# A Minibinder on YbeY: Reading an Interface Mutation by Mutation

## The starting design and how it sits

The target is the endoribonuclease YbeY from Spirochaetales, a bacterial enzyme linked to ribosomal RNA processing. Structures and outcomes alike were computed, not measured: each design was judged on its predicted complex with the target and how well that interface scored.

Target sequence: MNSVEISVQGVDPPDWMGKAESFAGAVLSELGKEGWELSILLCGDSFIRSLNAQYRGKDAPTDVLSFEQGQWYVSEEGDRRFLAGDVVISLETLGRTCADLGIHEDEELKRLILHGILHLSGFDHDESDPRGEMLEYQESLLKKFSEVHLL

The starting design was a minibinder of 92 residues.

Starting design: MSEEEEYQASPLGNPKLRKIAEILKEQFKDELDLSVDDYVIKIVREDGKYRVTIIAGEEKREKVFTEEELAELLEKHGLSLEDLVPVKVSDR

In silico complex, binder last:
């Protein structure tokens, strides 16, 4: 069984948090993950800018940050758990990007969640490979979940 | 030459890591107004020492702990250095 926790920092809790939690769980199941502990934090530009500056040296907001920990441990009850990490999403950047590019917020929100989960599962891409295997896989998963609506 | 390792000790993460963040935040109570709602804590391990940085609003402070100092601080709260988990941070 996987555990997904969604929380907020500096924003009002959206009414769709439960759907986002269910979607993230479905993605983990599709990826064959078991025993995962995943945290999703919804915030504004101010908080994510602070994280971006501190951890990546970039004093600017961004739409998503993934904090990968990737460590197995044994719970007090004897179960093996995987501390996957956190996916941090700025709802302000999400909204602005969607408005600027004329794209649907529902699809983009799913994309950010998928993107974060793939990073936590060990996928990576960088500036030298903007079309890497991770991004191709991300888009194929997004297509698979095209009938799931969070917003 | 040792490589730097980054650890997460902010209001993010599981309850144990959040507890570590609260413990470390208190170490700055004489230097910062800790009533600020938003803060970020980063821990960097360098050659057996731990540099703890807190950003609260526009204020940035840091303190360096020896391994023994940090271990003792955590042990007071039932934690240990082994509870620190390395983190890798990625954007889009």
């Amino acid at each position: 069984m996987n555990s997904v926790e969604i929380s907020v920092q500096g924003v009002d809790p959206p009414d769709w948090m439960g759907k986002a939690e269910s979607f993230a769980g479905a993605v983990l199941s599709e990826l064959g993950k078991e025993g995962w502990e995943l945290s999703i934090l919804l915030c504004g530009d101010s908080f994510i800018r602070s994280l971006n500056a501190q951890y990546r040296g970039k004093d600017a907001p961004t739409d998503v940050l993934s904090f990968e920990q990737g460590q197995w441990y044994v719970s007090e009850e004897g179960d093996r758990r995987f501390l996957a990490g956190d996916v941090v999403i700025s709802l302000e950047t999400l909204g602005r990007t969607c408005a600027d590019l004329g794209i649907h917020e529902d699809e983009e929100l799913k994309r950010l969640i998928l993107h974060g989960i793939l990073h936590l599962s060990g996928f990576d891409h960088d500036e030298s490979d903007p079309r890497g295997e991770m991004l191709e896989y991300q888009e194929s998963l997004l297509k698979k979940f095209s009938e799931v609506h969070l917003l | 030459m040792s490589e730097e390792e980054e650890y997460q000790a902010s209001p993010l993460g599981n309850p144990k890591l959040r507890k570590i963040a609260e413990i470390l935040k208190e170490q700055f109570k004489d230097e910062l107004d800790l009533s600020v709602d938003d803060y970020v804590i980063k821990i960097v391990r360098e050659d057996g020492k731990y540099r703890v940085t807190i950003i609260a609003g526009e204020e940035k402070r840091e303190k360096v702990f020896t391994e023994e100092e940090l271990a003792e601080l955590l042990e007071k709260h039932g934690l240990s250095l082994e509870d620190l988990v390395p983190v890798k941070v990625s954007d889009r």

In its predicted pose, three parts of the binder met the target. In the N-terminal loop, the binder's Leu12 packed against the target's Leu41, Phe67, Asp86 and Val88. In strand 2, Val40 lay on Phe47, Leu51 and Gln54, while the Lys42 side chain hydrogen-bonded to the backbone of Gln54. At the C-terminal end, the backbones of Lys88 and Ser90 paired with the target's Glu68 and Ser66, and two charged residues followed: Asp91 facing Arg56, and Arg92 facing Asp63 and Glu108.

Each design below altered the current lead, the best-ranked design so far. A design that ranked better became the new lead; otherwise its mutations were dropped.

## The C-terminal arginine and helix 1

The first design carried A9R and R92K. It ranked far worse than the current lead. Arg92 had formed salt bridges with the target's Asp63 and Glu108, while Ala9 only grazed Tyr55. The new model settled on no trustworthy placement, so the replacements' contacts cannot be read. Lysine keeps the positive charge, so lost charge is an unlikely cause.

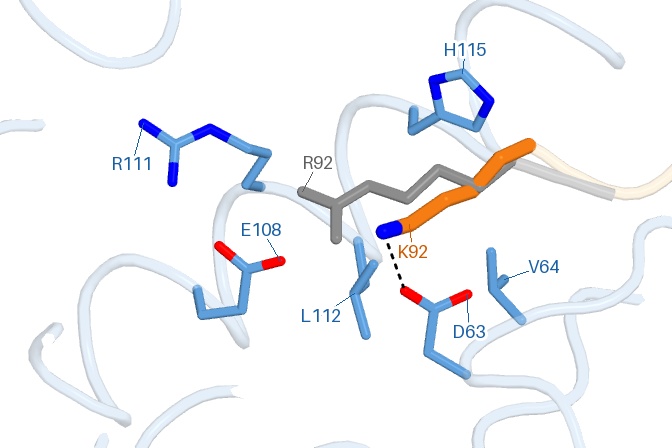
R92K, with the old side chain in gray, the new one in orange and the target's Asp63, Glu108 and His115 among the residues in blue. Throughout, dashed lines are the polar contacts of just the one model drawn; the text goes by what most predictions agree on, which may be fewer bonds.

The next design combined E6R and R18P. It was far inferior by the score, again without a reliable pose. Arg18, in helix 1, had made a salt bridge with the target's Glu5; Glu6 was only marginally in contact with Tyr55. Proline carries no charge to offer Glu5, which may have contributed.

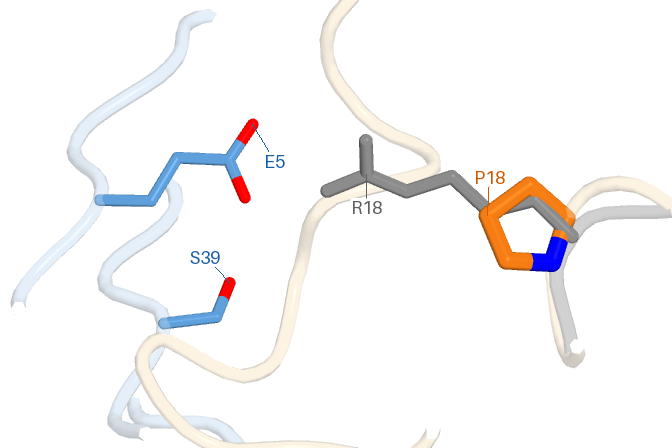
R18P laid onto the earlier design's pose, near the target's Glu5 and Ser39.

## Strands 2, 3 and 5

V40T and V89I were then introduced together. This design came out behind in the prediction. Thr40 still touched Phe47 and Leu51, but traded packing on Gln54 for a hydrogen bond to it. Ile89 kept valine's contacts with Tyr55, Arg56 and Phe67. Perhaps the more polar threonine suited the greasy Phe47 and Leu51 less well.

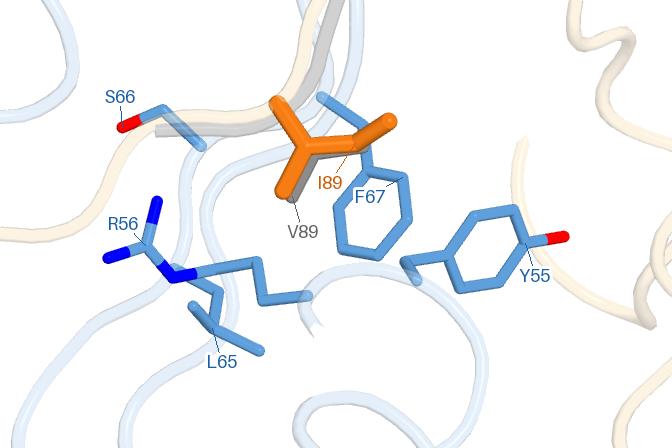
V89I beside the target's Tyr55, Arg56 and Phe67.

Y39K, I55Q, V85T and V89I made up the next design. Predicted binding was reduced. Tyr39's faint contact with Phe47 vanished with lysine, while Gln55 still packed on Gln54 and Ile89 again matched valine. Val85 had packed on Gln69, Gln71 and Leu83; Thr85 hydrogen-bonded to Gln69 and touched Gln71, but left Leu83. The binder's Gln8 also lost its hydrogen bond to Asp86. Threonine's smaller nonpolar surface may explain the lost Leu83 contact.

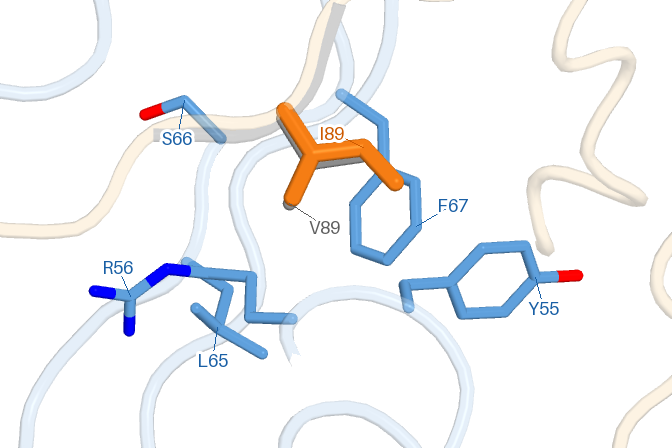
V89I, drawn with the target's Tyr55, Arg56, Leu65 and Phe67.

## The acidic residue facing Arg56

The following design had N14L and D91F. It ranked worse. Leu14 kept Asn14's packing on Leu83 and added Ser39. Phe91 still lay on Arg56, but the salt bridge to it was gone, as was the hydrogen bond from residue 91's backbone to His119; Val89 also left Arg56. A likely factor is the loss of negative charge opposite Arg56.

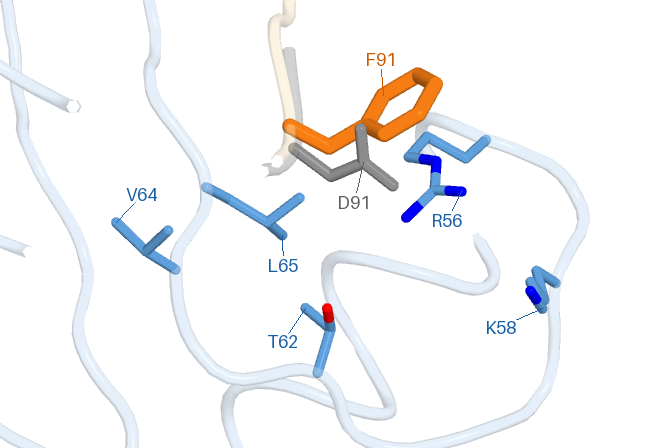
D91F near the target's Arg56, Lys58 and Thr62.

V87W and D91W came next. The pair was computed to be strongly unfavorable, with no dependable pose. Val87 had packed on Phe67 and Gln69, and Asp91 had held Arg56. Tryptophan is neutral and much larger than either residue, so poor fit is plausible, though the two mutations cannot be separated.

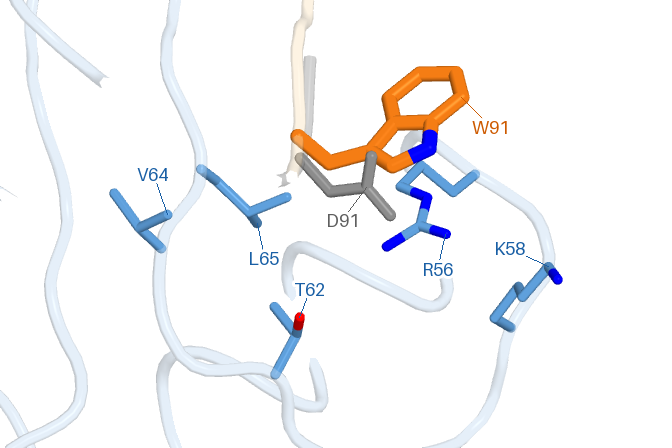
D91W near the target's Arg56, Val64 and Leu65.

Another design changed V85Q, S90L, D91Q and R92Y. It was inferior by the score. Gln85 hydrogen-bonded to Gln71 but lost Leu83 and Gln69. Leu90 kept the backbone pairing with Ser66 and gained packing on Ser66, Glu68, His119 and Leu120. Gln91 merely brushed Arg56 and His119, and Tyr92 packed on Asp63, Val64 and His115 without a salt bridge. Elsewhere, Lys88 gained packing on Glu68 while Val87 lost Gln69. The added packing may not have repaid the loss of both charged partners.

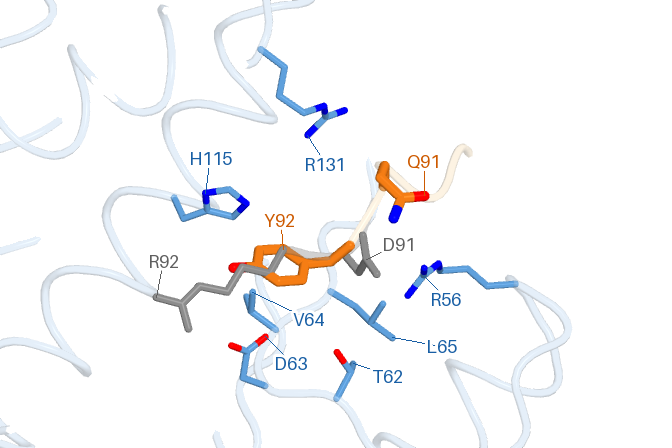
R92Y and D91Q, with the target's Arg56, Asp63, Val64 and His115.

K42F and R92N formed the next design. It ranked worse. Phe42 still packed on Gln54 and Tyr55 but lost the side-chain hydrogen bond to Gln54's backbone. Asn92 contacted Asp63 and, through its backbone, His125, but no longer reached Glu108. Glu6 gained Tyr55, while backbone hydrogen bonds from Asp37 to Gln9 and from Ile41 to Tyr55 disappeared, as did Ile55's packing on Gln54. Neutral asparagine probably served the acidic pair less well than arginine.

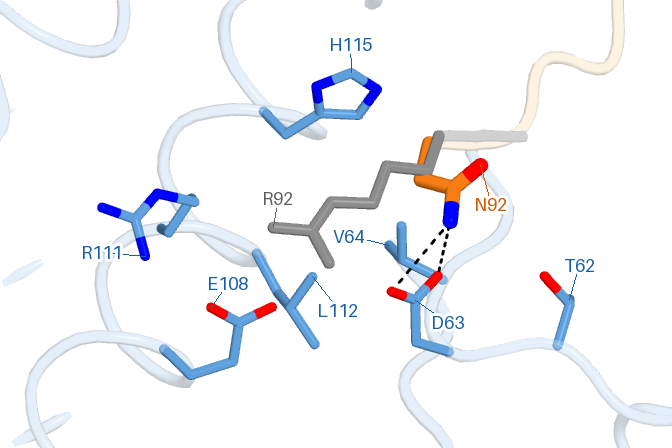
R92N beside the target's Asp63, Glu108 and His115.

Then came E6R, A9G, D37G and D91Y. This design fell far behind in the prediction and had no reliable pose. Glu6 and Ala9 had only skimmed Tyr55, Asp37's backbone had hydrogen-bonded to Gln9, and Asp91 had held Arg56. Tyrosine cannot supply aspartate's charge, one possible cause among four mutations.

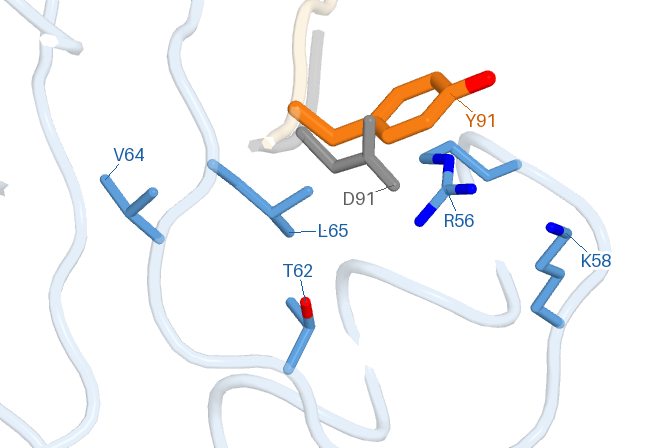
D91Y near the target's Arg56, Lys58 and Val64.

## The loop before strand 2, and strand 3

D37E and I55Q were made together. The design ranked better and became the current lead, so both mutations were carried forward. The contacts do not explain why: Glu37 showed no steady contact in place of Asp37's backbone hydrogen bond to Gln9, and Gln55 only lightly touched Ser50 and Gln54, where Ile55 had packed on Gln54. Nor can the two mutations be separated.

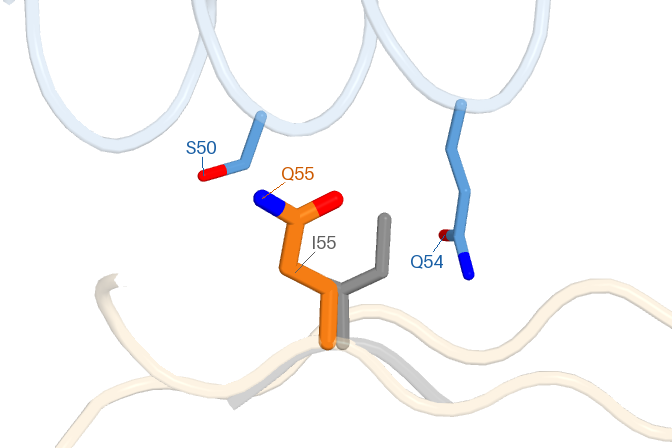
I55Q beside the target's Ser50 and Gln54.

## From strand 1 to strand 5

On this new lead, one design introduced Y7P, G13A, Y39K and V40T. It ranked far worse, without a trustworthy pose. Gly13's backbone had hydrogen-bonded to Asp86, and Val40 had packed on Phe47, Leu51 and Gln54; Tyr7 and Tyr39 were peripheral. Proline often disrupts strands, so Y7P may have disturbed strand 1.

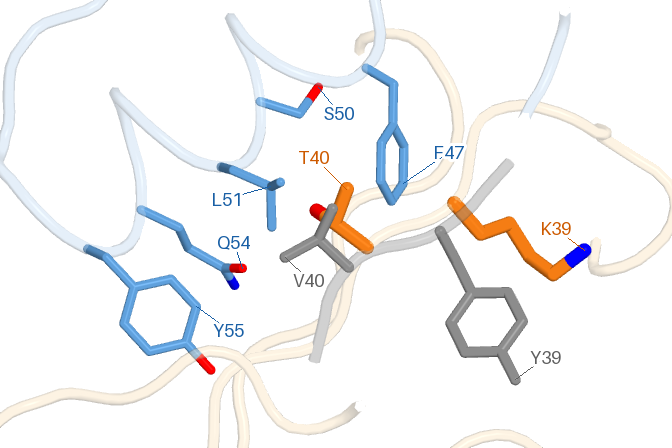
V40T and Y39K laid onto the earlier design's pose, near the target's Phe47, Leu51 and Gln54.

L17E, K42N, K60L and V89M followed. Predicted binding was greatly reduced, and the pose was unreliable. Lys42 had reached Gln54's backbone and packed on Tyr55, and Val89 had covered Tyr55, Arg56 and Phe67; Leu17 and Lys60 sat at the margins, near Gln69 and Gln54. Asparagine is shorter than lysine and may not span the same distance.

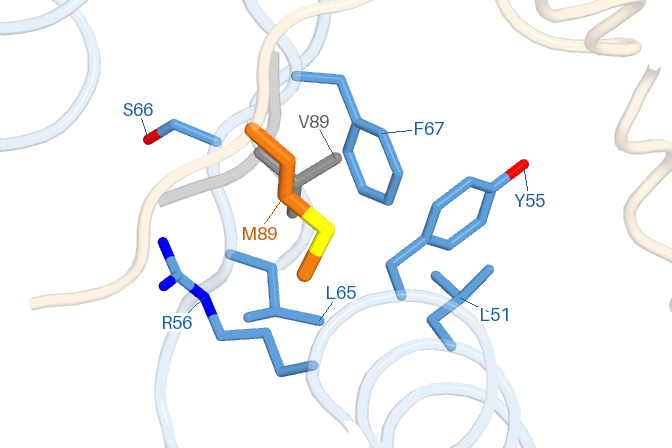
V89M with the target's Leu51, Tyr55, Arg56 and Phe67.

The next design bore G13I, I54V, V87I and S90T. It came out behind in the prediction. Ile13 packed on the target's Glu37, Leu38 and Ser39 but gave up the backbone hydrogen bond to Asp86. Val54 lost a faint touch on Gln54, Ile87 added Tyr55 to Phe67, and Thr90 kept its backbone pairing while gaining His119. Arg92 gained Val64, but Gln8 lost Asp86, and Leu12 lost Phe67 and Val88. Bulky Ile13 may have displaced its neighbors in the loop.

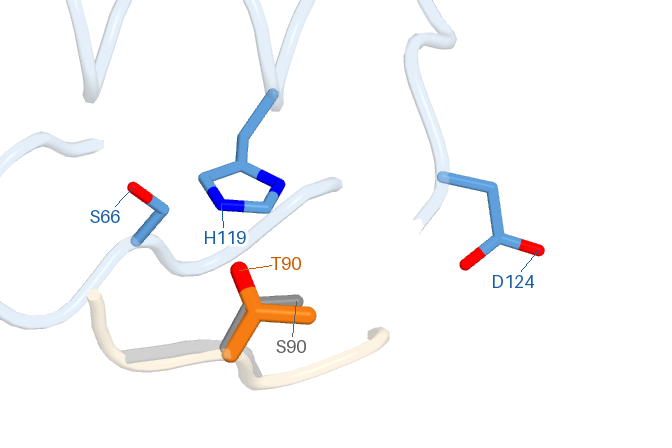
S90T near the target's Ser66, His119 and Asp124.

A9S, L12M, K42H and R92K were tried together. The design was inferior by the score. Met12 kept Leu41, Leu51 and Phe67 but lost Val88. His42 hydrogen-bonded to Gln54's side chain rather than its backbone, and Ser9 still barely met Tyr55. Lys92 retained both salt bridges, gained Leu112, and exchanged a backbone hydrogen bond to Arg131 for one to His125. Val87 gained Glu68. These modest shifts do not clearly account for the result.

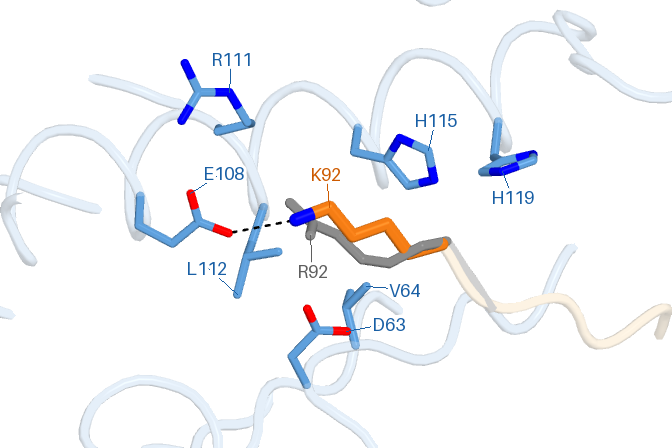
R92K with the target's Asp63, Glu108, Leu112 and His115.

## The N-terminal loop

One design combined P11Q, L12V, Q55E and K88R. It ranked far worse. Gln11 kept Phe47 and added Gln9, Glu55 hydrogen-bonded to Gln54, and Arg88 added a salt bridge to Glu68 while preserving its backbone pairing. Val12, however, lost Leu51 and Phe67, though it touched Phe47 and Asp86. Valine's smaller side chain may cover this greasy patch less fully.

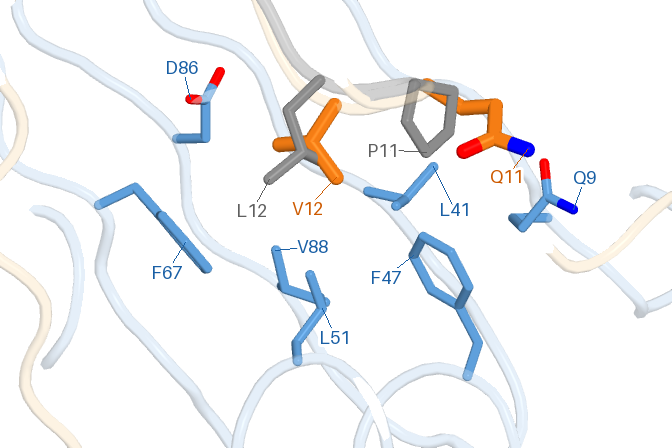
L12V and P11Q among the target's Phe47, Leu51, Phe67 and Val88.

S10Q, N14H, R45K and I54V were made next. The design came out far ahead in the prediction and became the current lead, carrying all four mutations forward. Gln10 packed on Leu51, which Ser10 had not reached, and His14 packed on Leu83, which Asn14 had only grazed. Lys45, like Arg45, made no steady contact, and Val54 lost a slight one. Gln55 gained a hydrogen bond to Gln54, while Val40 lost Phe47. The larger side chains at 10 and 14 may have helped, but no mutation was tested alone.

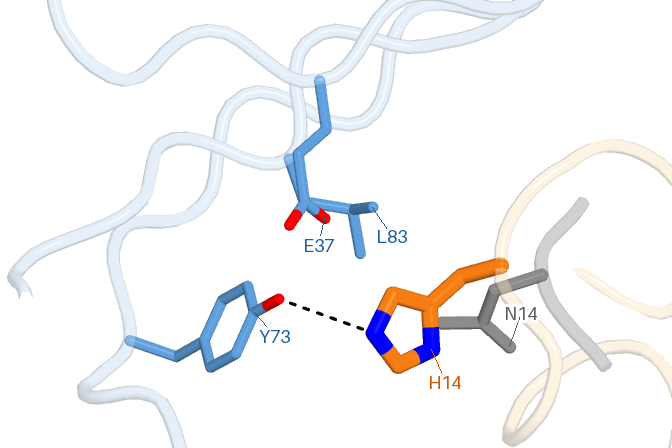
N14H beside the target's Leu83, Tyr73 and Glu37.

L12H, H14N, L81I and V89I were then applied to that lead. The design was far inferior by the score. His12 hydrogen-bonded to Gln69 and Asp86 but abandoned Phe67. Asn14 still packed on Leu83, Ile89 matched valine's contacts, and residue 81 touched nothing steadily before or after. Pro11 gained Leu51, while Gln10 lost it and Gln55 lost its hydrogen bond to Gln54. Polar histidine is probably a weaker match for Phe67 than leucine.

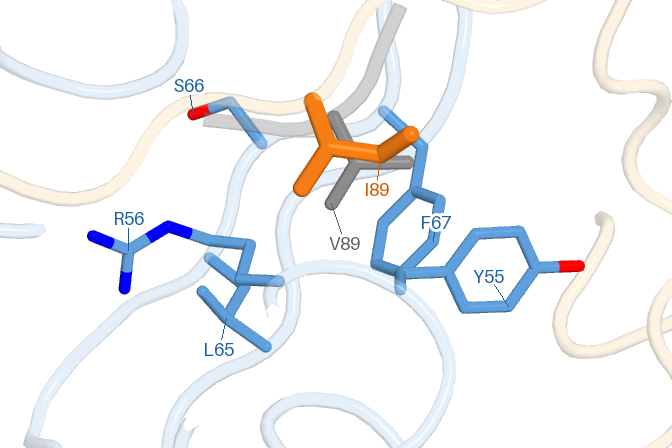
V89I beside the target's Tyr55, Arg56 and Phe67.

## The best-ranked design

The overall best was therefore the lead carrying S10Q, N14H, D37E, R45K, I54V and I55Q. It ranked far better than the starting design, with a confident predicted interface.

Final design: MSEEEEYQAQPLGHPKLRKIAEILKEQFKDELDLSVEDYVIKIVKEDGKYRVTVQAGEEKREKVFTEEELAELLEKHGLSLEDLVPVKVSDR

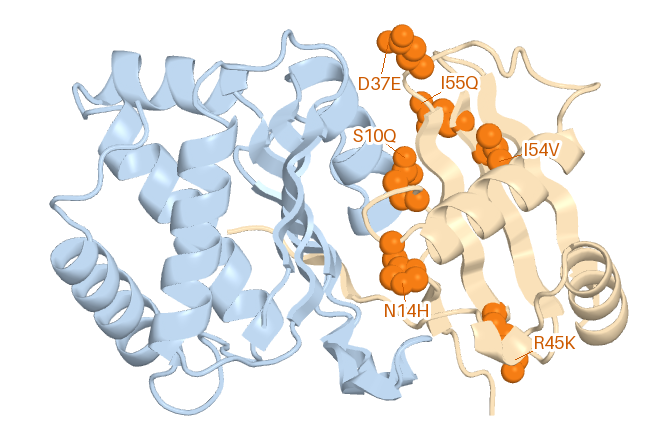
The whole final complex, with the target in pale blue, the binder in pale orange and the side chains that differ from the start as orange spheres.

## What this target wants from a binder

The predictions favor a charged C-terminal end. Position 91 should be acidic to meet the target's Arg56: Phe, Trp, Gln and Tyr all appeared in designs that ranked worse. Position 92 favors arginine near Asp63 and Glu108. Lysine could keep both salt bridges yet never ranked better, so charge alone may not suffice.

Position 12 favors leucine against Phe67 and its neighbors; Met, Val and His all came in lower-ranked designs. Valine looks suitable at 40 and 85, where more polar replacements fared worse in combination. Valine at 89 is also a cautious choice, since isoleucine kept the same contacts. Lysine at 42 reaches Gln54's backbone, which no tested replacement was seen to do. In strand 5, the backbone pairing of residues 88 and 90 survived side-chain changes wherever the pose was readable, so the strand itself seems to matter there.

Glutamine at 10, histidine at 14, and the pair of glutamate at 37 and glutamine at 55 belong to designs that ranked better, but their separate effects are unknown; I55Q also appeared in a design that ranked worse. It seems wise to avoid proline in strand 1 or helix 1, substitutions at Gly13, and neutral residues at 91 and 92. Because nearly every mutation arrived in company, these are preferences to test singly, not rules.